# Replacements in a nanobody against a bacterial sulfur carrier protein

The target is the sulfur carrier subunit of bacterial molybdopterin synthase, and the binder is a nanobody (VHH). Every structure and binding effect described here is computed rather than measured.

Target sequence: MKITVRLFASYREIVGQTRLDVEVPEGATAGDLLRMFVERYPRLGDLAGGTLLAVNRDYAGAETQLRESDEVAFVPPVSGGAGG

Starting design: EVQLVESGGGVVQPGGSLRLSCAASGFTFRLYDMYWYRQAAGIERELIASITSAGKINYVDSVKGRFTISRDNSENTMYLQMNSLRAEDTGLYYCARRDPIIFYTDGEPEPRIWYWGQGTLVTVSS

Folding the sequences together gives this model.
């Protein structure tokens, strides 16, 4: 199934793009997608434990199943920042 | 680190059976399509069987009806049951995986990355 991934802040810096189109296995969850990205881009590993996942602009749990044409965002942990 | 460790190879007579195992570690096994390849001496490695993450199975014609691929996601292990073995089945048997995700750059799919085990030797001789 085809998924669009949006990348912000540290994720964008490590991957080198603001968005990617990907094709993933049927039955993949949002958490599975993040794990597959960490396998491809190991520098993301330090961020993964604090990452928020959004599916179609709604925050979602790692167990959320992905569907064709979903948009998934990886929102990295905020480091040191107050205010906004 | 990604590891694929094959086992179960050995010497067997024609018509015999062997069961190969591929123990996987260092990745989320249930998400990966898995493959068995074999290589006879002096020949290029050939695909013989595959099983997708969803459990869809394919065989090449030369092994259909004799070999059975399976996977156990709870044990992170793939198997190959080989029955009615023939001399031409002799070779080094590899398990393999490739990236489960296809990345697209400018509408073009990027090559998928493969990982291979070290292989287990199967010898079919009288």
């Amino acid at each position: 199934m085809k998924i669009t991934v949006r990348l912000f802040a540290s994720y964008r810096e490590i991957v080198g793009q603001t968005r990617l189109d990907v094709e993933v296995p049927e039955g993949a969850t949002a958490g599975d997608l993040l794990r597959m990205f960490v396998e491809r881009y190991p520098r993301l590993g330090d961020l993964a434990g604090g990452t928020l996942l959004a599916v179609n602009r709604d925050y979602a749990g790692a167990e959320t199943q992905l569907r064709e044409s979903d948009e998934v965002a990886f929102v990295p942990p905020v480091s040191g920042g107050a205010g906004g | 680190e990604v590891q694929l460790v094959e086992s179960g190879g050995g010497v067997v007579q024609p018509g015999g059976s062997l069961r190969l195992s591929c123990a996987a570690s260092g990745f989320t096994f249930r998400l990966y399509d898995m493959y068995w390849y074999r290589q006879a001496a002096g020949i290029e490695r050939e695909l013989i069987a595959s099983i997708t993450s969803a459990g869809k199975i394919n065989y090449v014609d030369s092994v259909k009806g004799r070999f059975t691929i399976s996977r156990d996601n709870s044990e992170n292990t793939m198997y190959l049951q080989m029955n009615s073995l023939r001399a031409e089945d002799t070779g080094l048997y590899y398990c393999a995986r490739r990236d489960p995700i296809i990345f697209y750059t400018d509408g073009e799919p990027e090559p998928r990355i493969w990982y291979w085990g070290q292989g287990t030797l199967v010898t079919v001789s009288s």

Numbering is sequential along each chain, not by an antibody scheme.

In the starting model, CDR3 lies along a target strand, with backbone hydrogen bonds from I102 to target E23 and from Y104 to target D21. Binder I101 and F103 cover a largely hydrophobic patch that includes target L20, V22, M36 and F37. CDR1 meets the neighbouring helix, where R30 forms a salt bridge with target D32, L31 rests on target M36, and T28 and Y32 hydrogen-bond to target E39. This is the first working design, and each variant is compared with the working design it is made from.

## 1. D99W

D99W in CDR3 is predicted to diminish binding sharply. The aspartate only grazes target R40, yet with tryptophan the binder cannot be placed reliably. So faint a contact does not explain the loss; the bulky ring may disturb the loop's shape.

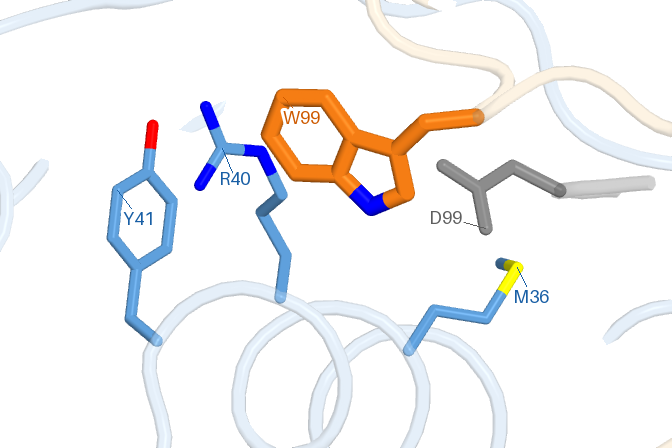
D99W with target M36, R40 and Y41, showing the old side chain in gray, the new one in orange and target residues in blue. Each close-up shows one of several predicted models, with close polar atoms joined by dashes; the description keeps to bonds found in a majority of the models.

## 2. S53Y and P100D

With S53Y in CDR2 and P100D in CDR3, predicted binding is weaker. Binder S53 lies just within reach of target P25, while P100 rests against target P25 and M36. The variant has no dependable pose. A carboxylate probably suits that nonpolar surface poorly, though the larger tyrosine could also contribute.

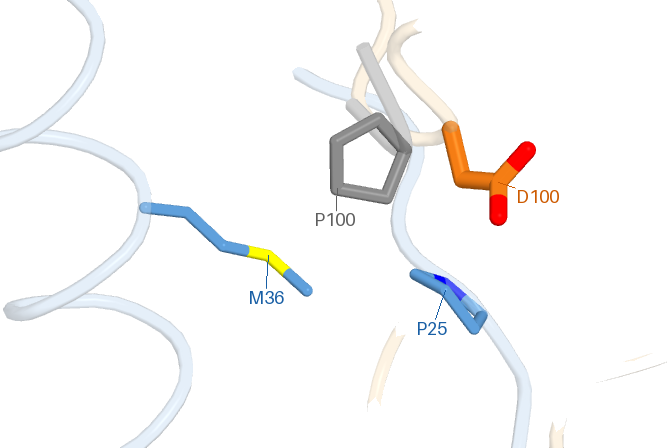
P100D with target P25 and M36.

## 3. L31N and F103Y

The variant carrying L31N in CDR1 and F103Y in CDR3 ranks worse. Binder L31 leans on target D32 and M36, and F103 sits among target L20, V22, F37, R40 and Y41. Both replacements add polarity where nonpolar side chains were packed, a plausible cost, but the new pose is too uncertain to inspect.

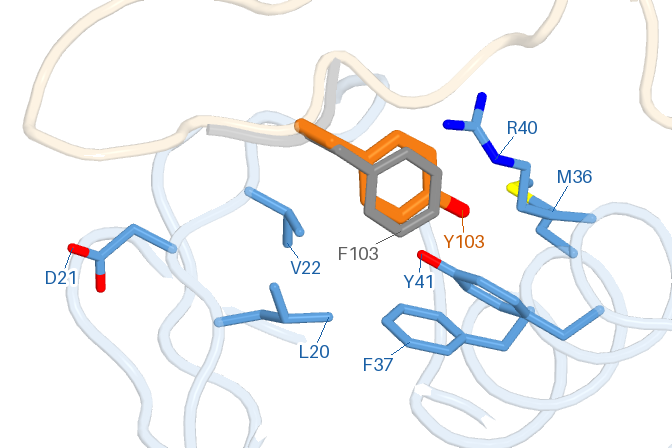
F103Y with target L20, V22, F37, R40 and Y41.

## 4. F27L and P100R

Combining F27L in CDR1 with P100R is predicted to weaken binding greatly. Binder F27 hardly reaches target E39, whereas P100 lies on target P25 and M36. No clear binding mode emerges. As in variant 2, charge at position 100 is a suspect, but neither variant isolates it.

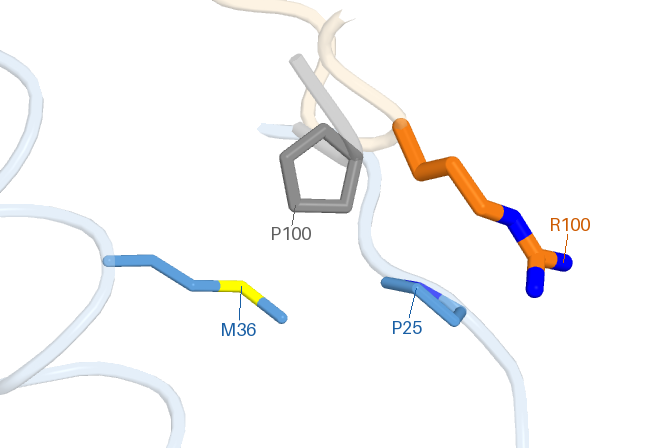
P100R with target P25 and M36.

## 5. I102T

The modelled interface improves with I102T in CDR3. The binder shifts, and this residue's backbone hydrogen bond moves from target E23 to D21. Binder Y32 gains contact with target M36, and S53 with target P25, while P100, I101 and F103 each lose some packing. The benefit may come from the overall repositioning more than from the hydroxyl. I102T enters the working design.

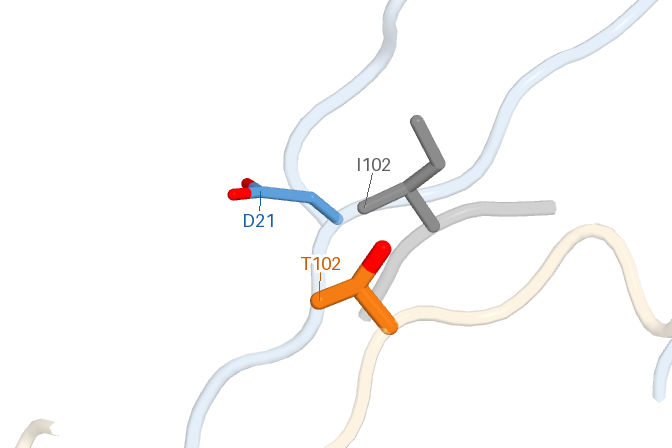
I102T with target D21, the old binder laid onto the new pose.

## 6. R98G, P100A, T102I and F103Y

Together, the CDR3 replacements R98G, P100A, T102I and F103Y rank far worse. Glycine removes the salt bridge from binder R98 to target E23, and A100 keeps only glancing contacts where proline had packing and a backbone hydrogen bond. In the shifted pose, I102 pairs with target E23 and Y103 lies on the hydrophobic patch. Losing the arginine may be costly, but its share cannot be separated.

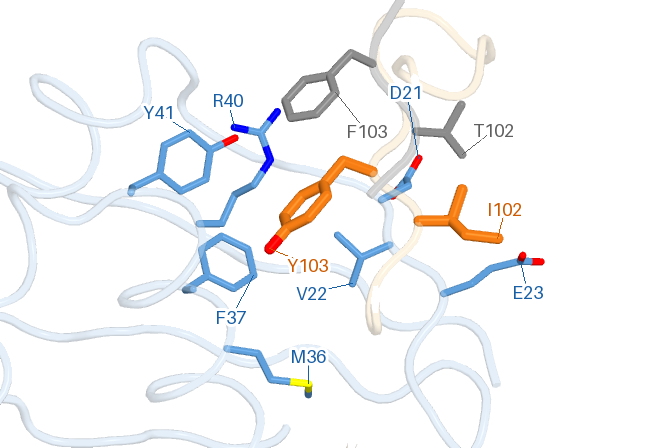
F103Y and T102I with target V22, E23, F37, R40 and Y41, the old binder laid onto the new pose.

## 7. S53A and A54S

S53A and A54S in CDR2 are predicted to boost binding. Position 53 touches target P25 before and after, and position 54 makes no lasting contact. Alanine may suit the nonpolar proline ring better, although the unchanged contacts leave the gain unexplained. Both replacements are carried forward.

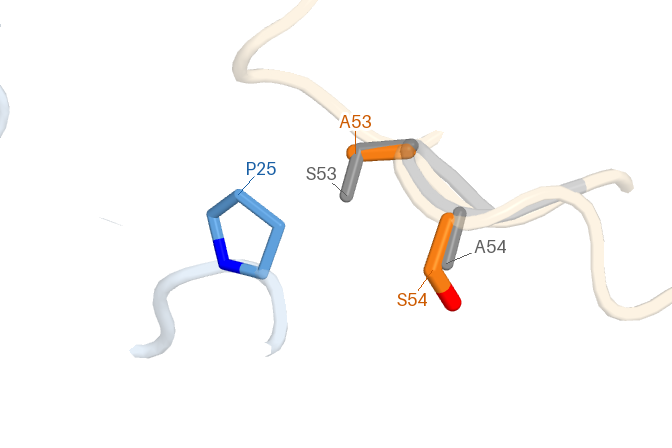
S53A and A54S with target P25.

## 8. P100A and I101N

Predicted binding is much weaker with P100A and I101N. In the working design, P100 contacts target V22, E23 and M36, and I101 nestles among target L20, V22, F37 and R40. The variant finds no reliable placement, possibly because it gives up nonpolar bulk at adjacent positions with nothing to compensate.

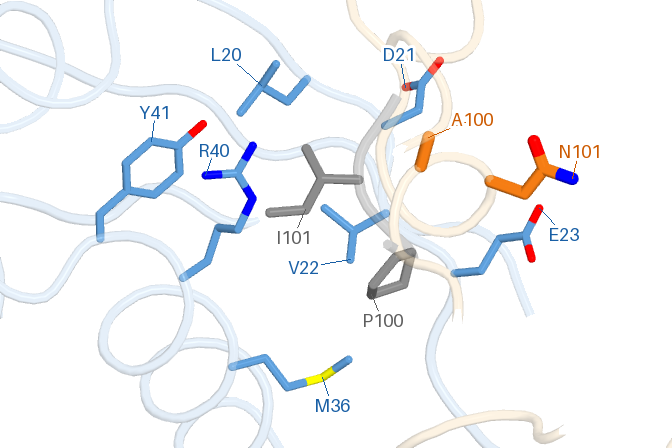
I101N and P100A with target L20, V22, E23, M36 and R40, the variant laid onto the earlier pose.

## 9. P100A and T102I

Pairing P100A with T102I is predicted to strengthen binding. The pose changes, bringing A100 onto target P25 and returning the backbone bond of position 102 from target D21 to E23. Binder R97 gains a salt bridge to target E39, and T28 trades its hydrogen bonds with that glutamate for one with target D32.

Both replacements join the working design. Their presence in variant 6 suggests that R98G or F103Y caused that loss, although CDR2 also differed there.

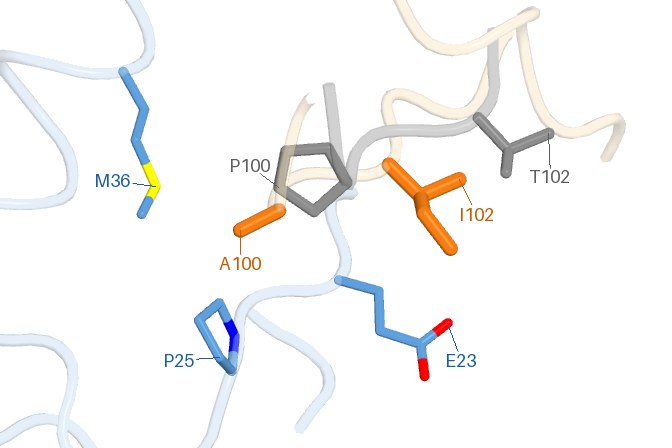
P100A and T102I with target E23, P25 and M36, the old binder laid onto the new pose.

## 10. Y104D

With Y104D in CDR3, the modelled interface deteriorates severely. Tyrosine lies across target D21 and V22, pairs with the D21 backbone and hydrogen-bonds to target E23. Aspartate loses all of this as the binder shifts. Its new salt bridge to target R19 apparently cannot offset those losses and the nearby negative charge of target D21.

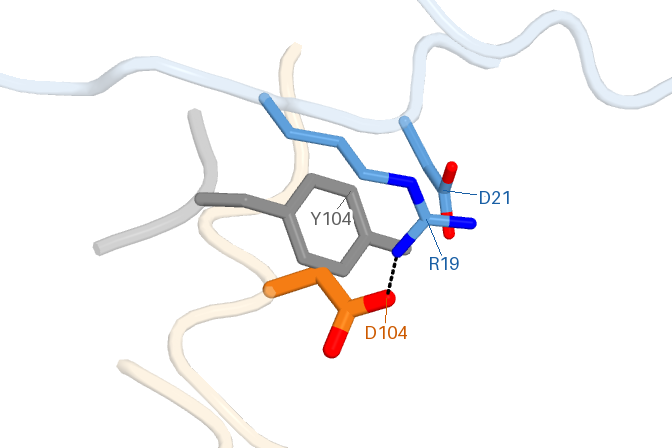
Y104D with target R19 and D21, the old binder laid onto the new pose.

## 11. F27R, A100M, I102M and F103Y

F27R, A100M, I102M and F103Y are jointly predicted to diminish binding. The binder repositions so that both methionines meet target V22 and R40, while Y103 leaves the hydrophobic patch to hydrogen-bond with target D21 and E23. Binder R27 lies against target R35, and I101 loses target V22. Either the adjacent positive charges or the rearranged packing could be responsible.

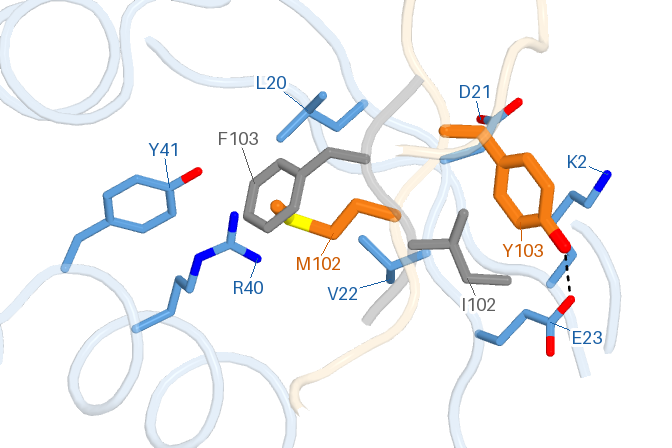
F103Y and I102M with target K2, D21, V22, E23 and R40, the old binder laid onto the new pose.

## 12. I101N and Y104D

I101N with Y104D ranks much worse. The replacements remove an isoleucine seated on target V22, V24, M36 and F37 and a tyrosine lying along the target strand, and no trustworthy pose remains. Y104D is already damaging alone, so this says little about the asparagine.

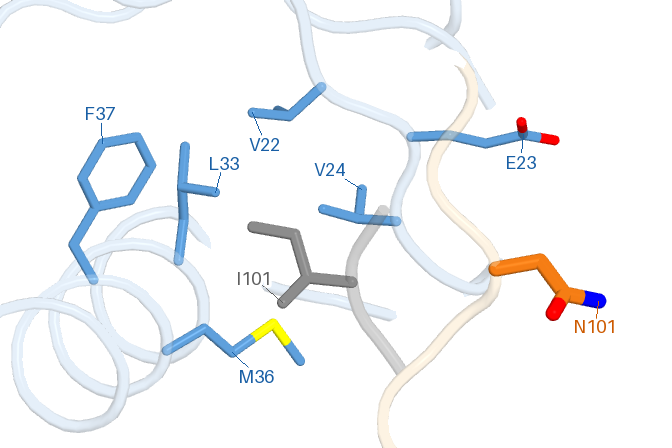
I101N with target V22, V24, M36 and F37, the variant laid onto the earlier pose.

## 13. I101N

On its own, I101N is predicted to weaken binding substantially. As the pose shifts, residue 101 leaves the hydrophobic patch and hydrogen-bonds to target E23, including backbone to backbone. In this sequence context, the polar contacts seem a poor exchange for the isoleucine's packing.

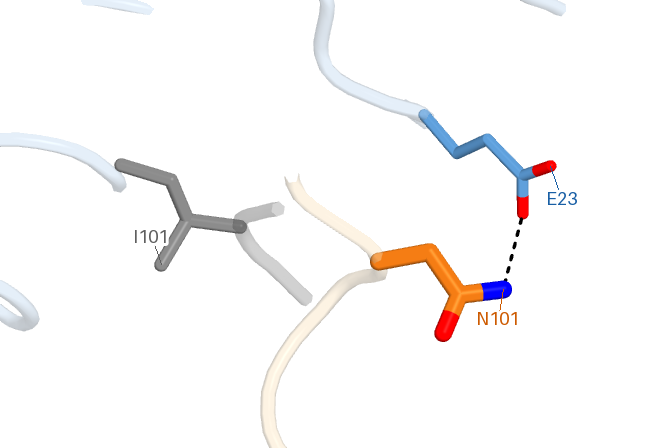
I101N with target E23, the old binder laid onto the new pose.

## 14. T28V and Y104R

T28V in CDR1 and Y104R make predicted binding far weaker. Valine lacks threonine's hydroxyl and loses the hydrogen bonds to target D32 and R35. Binder R104 keeps the backbone bond to target D21 and forms a salt bridge with target E23, but loses the ring's packing. Again a charge pair may be no substitute for tyrosine, though T28V could share the blame.

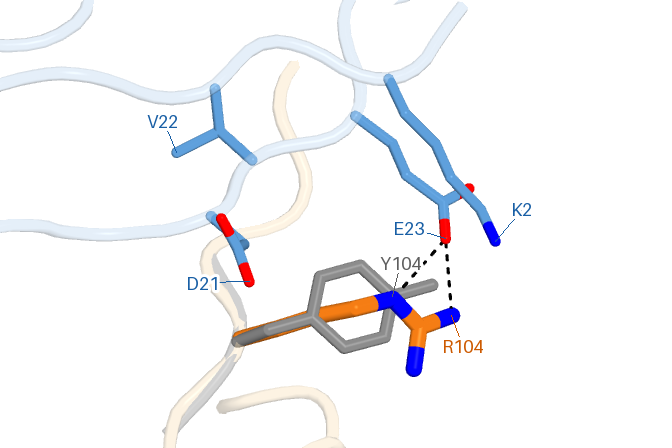
Y104R with target K2, D21, V22 and E23.

## 15. F27D, I101N, E110L and R112Q

With F27D in CDR1 and I101N, E110L and R112Q in CDR3, predicted binding is stronger. Binder D27 forms a salt bridge with target R35, where phenylalanine scarcely met the target. Binder L110 exchanges a salt bridge to target R40 for packing on target L20 and R40, and position 112 makes no stable contact either way.

The pose shifts, and N101 engages target E23 just as in variant 13. The different outcome suggests that the accompanying replacements, most plausibly F27D and E110L, support this arrangement. All four enter the working design.

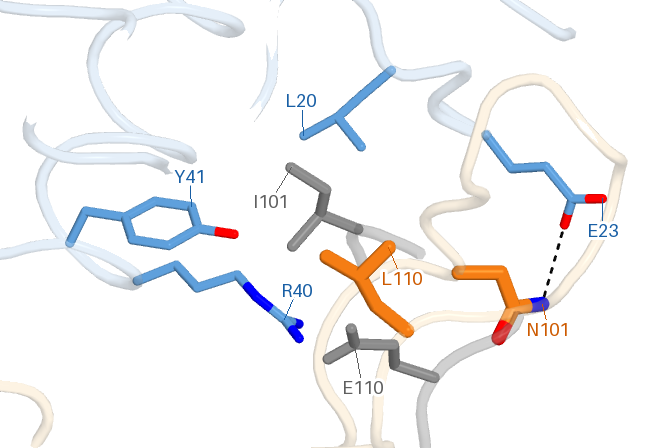
I101N and E110L with target L20, E23, R40 and Y41, the old binder laid onto the new pose.

## 16. N101P and F103Y

N101P and F103Y leave predicted binding essentially unchanged. Proline keeps the backbone bond to target E23, presumably through its carbonyl, but loses asparagine's additional hydrogen bond. Binder Y103 keeps the backbone bond to target D21 and adds a hydrogen bond to target E23. Backbone pairing may matter most here, or the two effects may cancel. Neither replacement is kept.

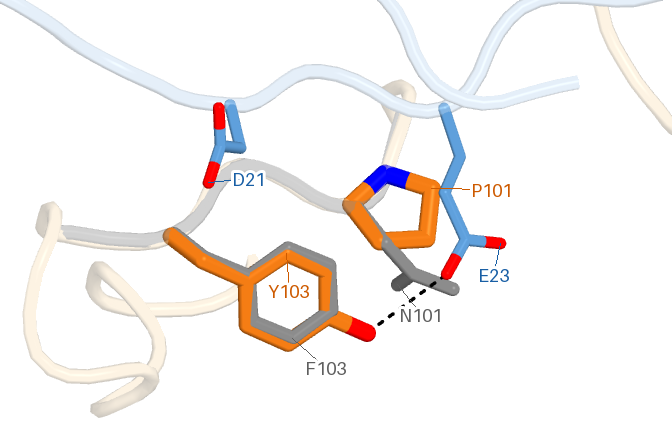
F103Y and N101P with target D21 and E23.

## 17. Y32N

The modelled interface deteriorates markedly with Y32N in CDR1. Tyrosine rests on target M36, whereas asparagine makes no persistent contact, and the salt bridge from binder D27 to target R35 also disappears. The aromatic ring probably both covers the methionine and helps position CDR1 on the helix. The working design keeps Y32.

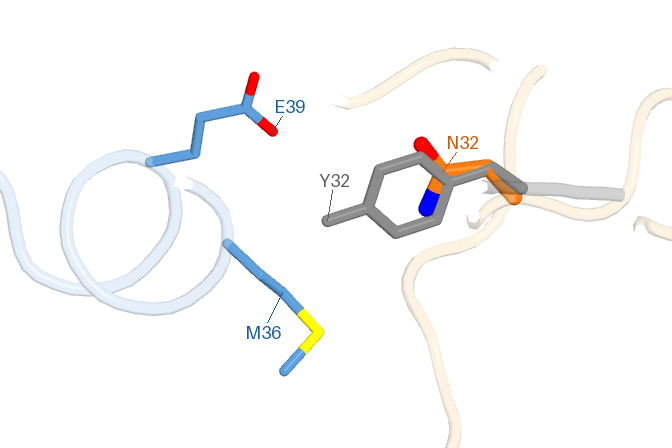
Y32N with target M36 and E39.

## The final design and what the target favors

The best design is variant 15, which ranks far better than the start and has a confidently predicted interface. It carries F27D, S53A, A54S, P100A, I101N, E110L and R112Q.

Final sequence: EVQLVESGGGVVQPGGSLRLSCAASGDTFRLYDMYWYRQAAGIERELIASITASGKINYVDSVKGRFTISRDNSENTMYLQMNSLRAEDTGLYYCARRDANIFYTDGEPLPQIWYWGQGTLVTVSS

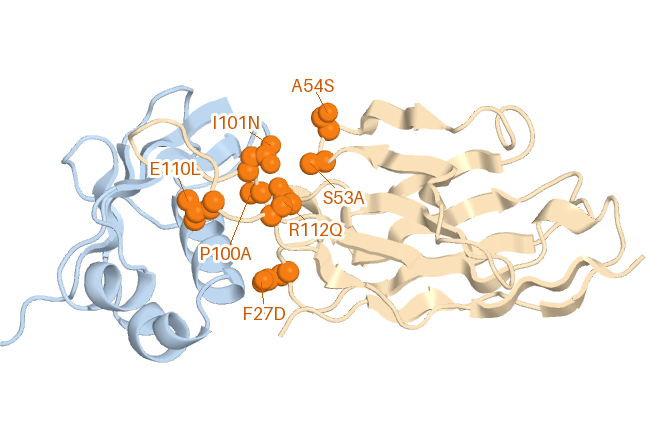
The final complex, with the target in pale blue, the binder in pale orange and side chains that differ from the start as orange spheres.

The predictions favor a CDR3 that pairs its backbone with target D21 and E23 while placing nonpolar side chains beside that strand. In the final design, binder positions 101 and 103 do the pairing that 102 and 104 did at the start, and proline with tyrosine serves about as well as asparagine with phenylalanine. Binder I102 and L110 supply the packing around target L20, V22 and R40.

Along the helix, the favored design covers target M36 with nonpolar L31 and aromatic Y32. Complementary polar groups surround them: binder D27 meets target R35, R30 meets target D32, and R97 and the hydroxyl-bearing T28 meet target E39. In CDR2, the small A53 sits on target P25.

The predictions disfavor tryptophan at binder position 99, a charged residue in place of Y104, asparagine in place of Y32 and, less certainly, charge at 100. They also argue against giving up hydrophobic packing, as with I101N alone, unless other contacts support the new pose.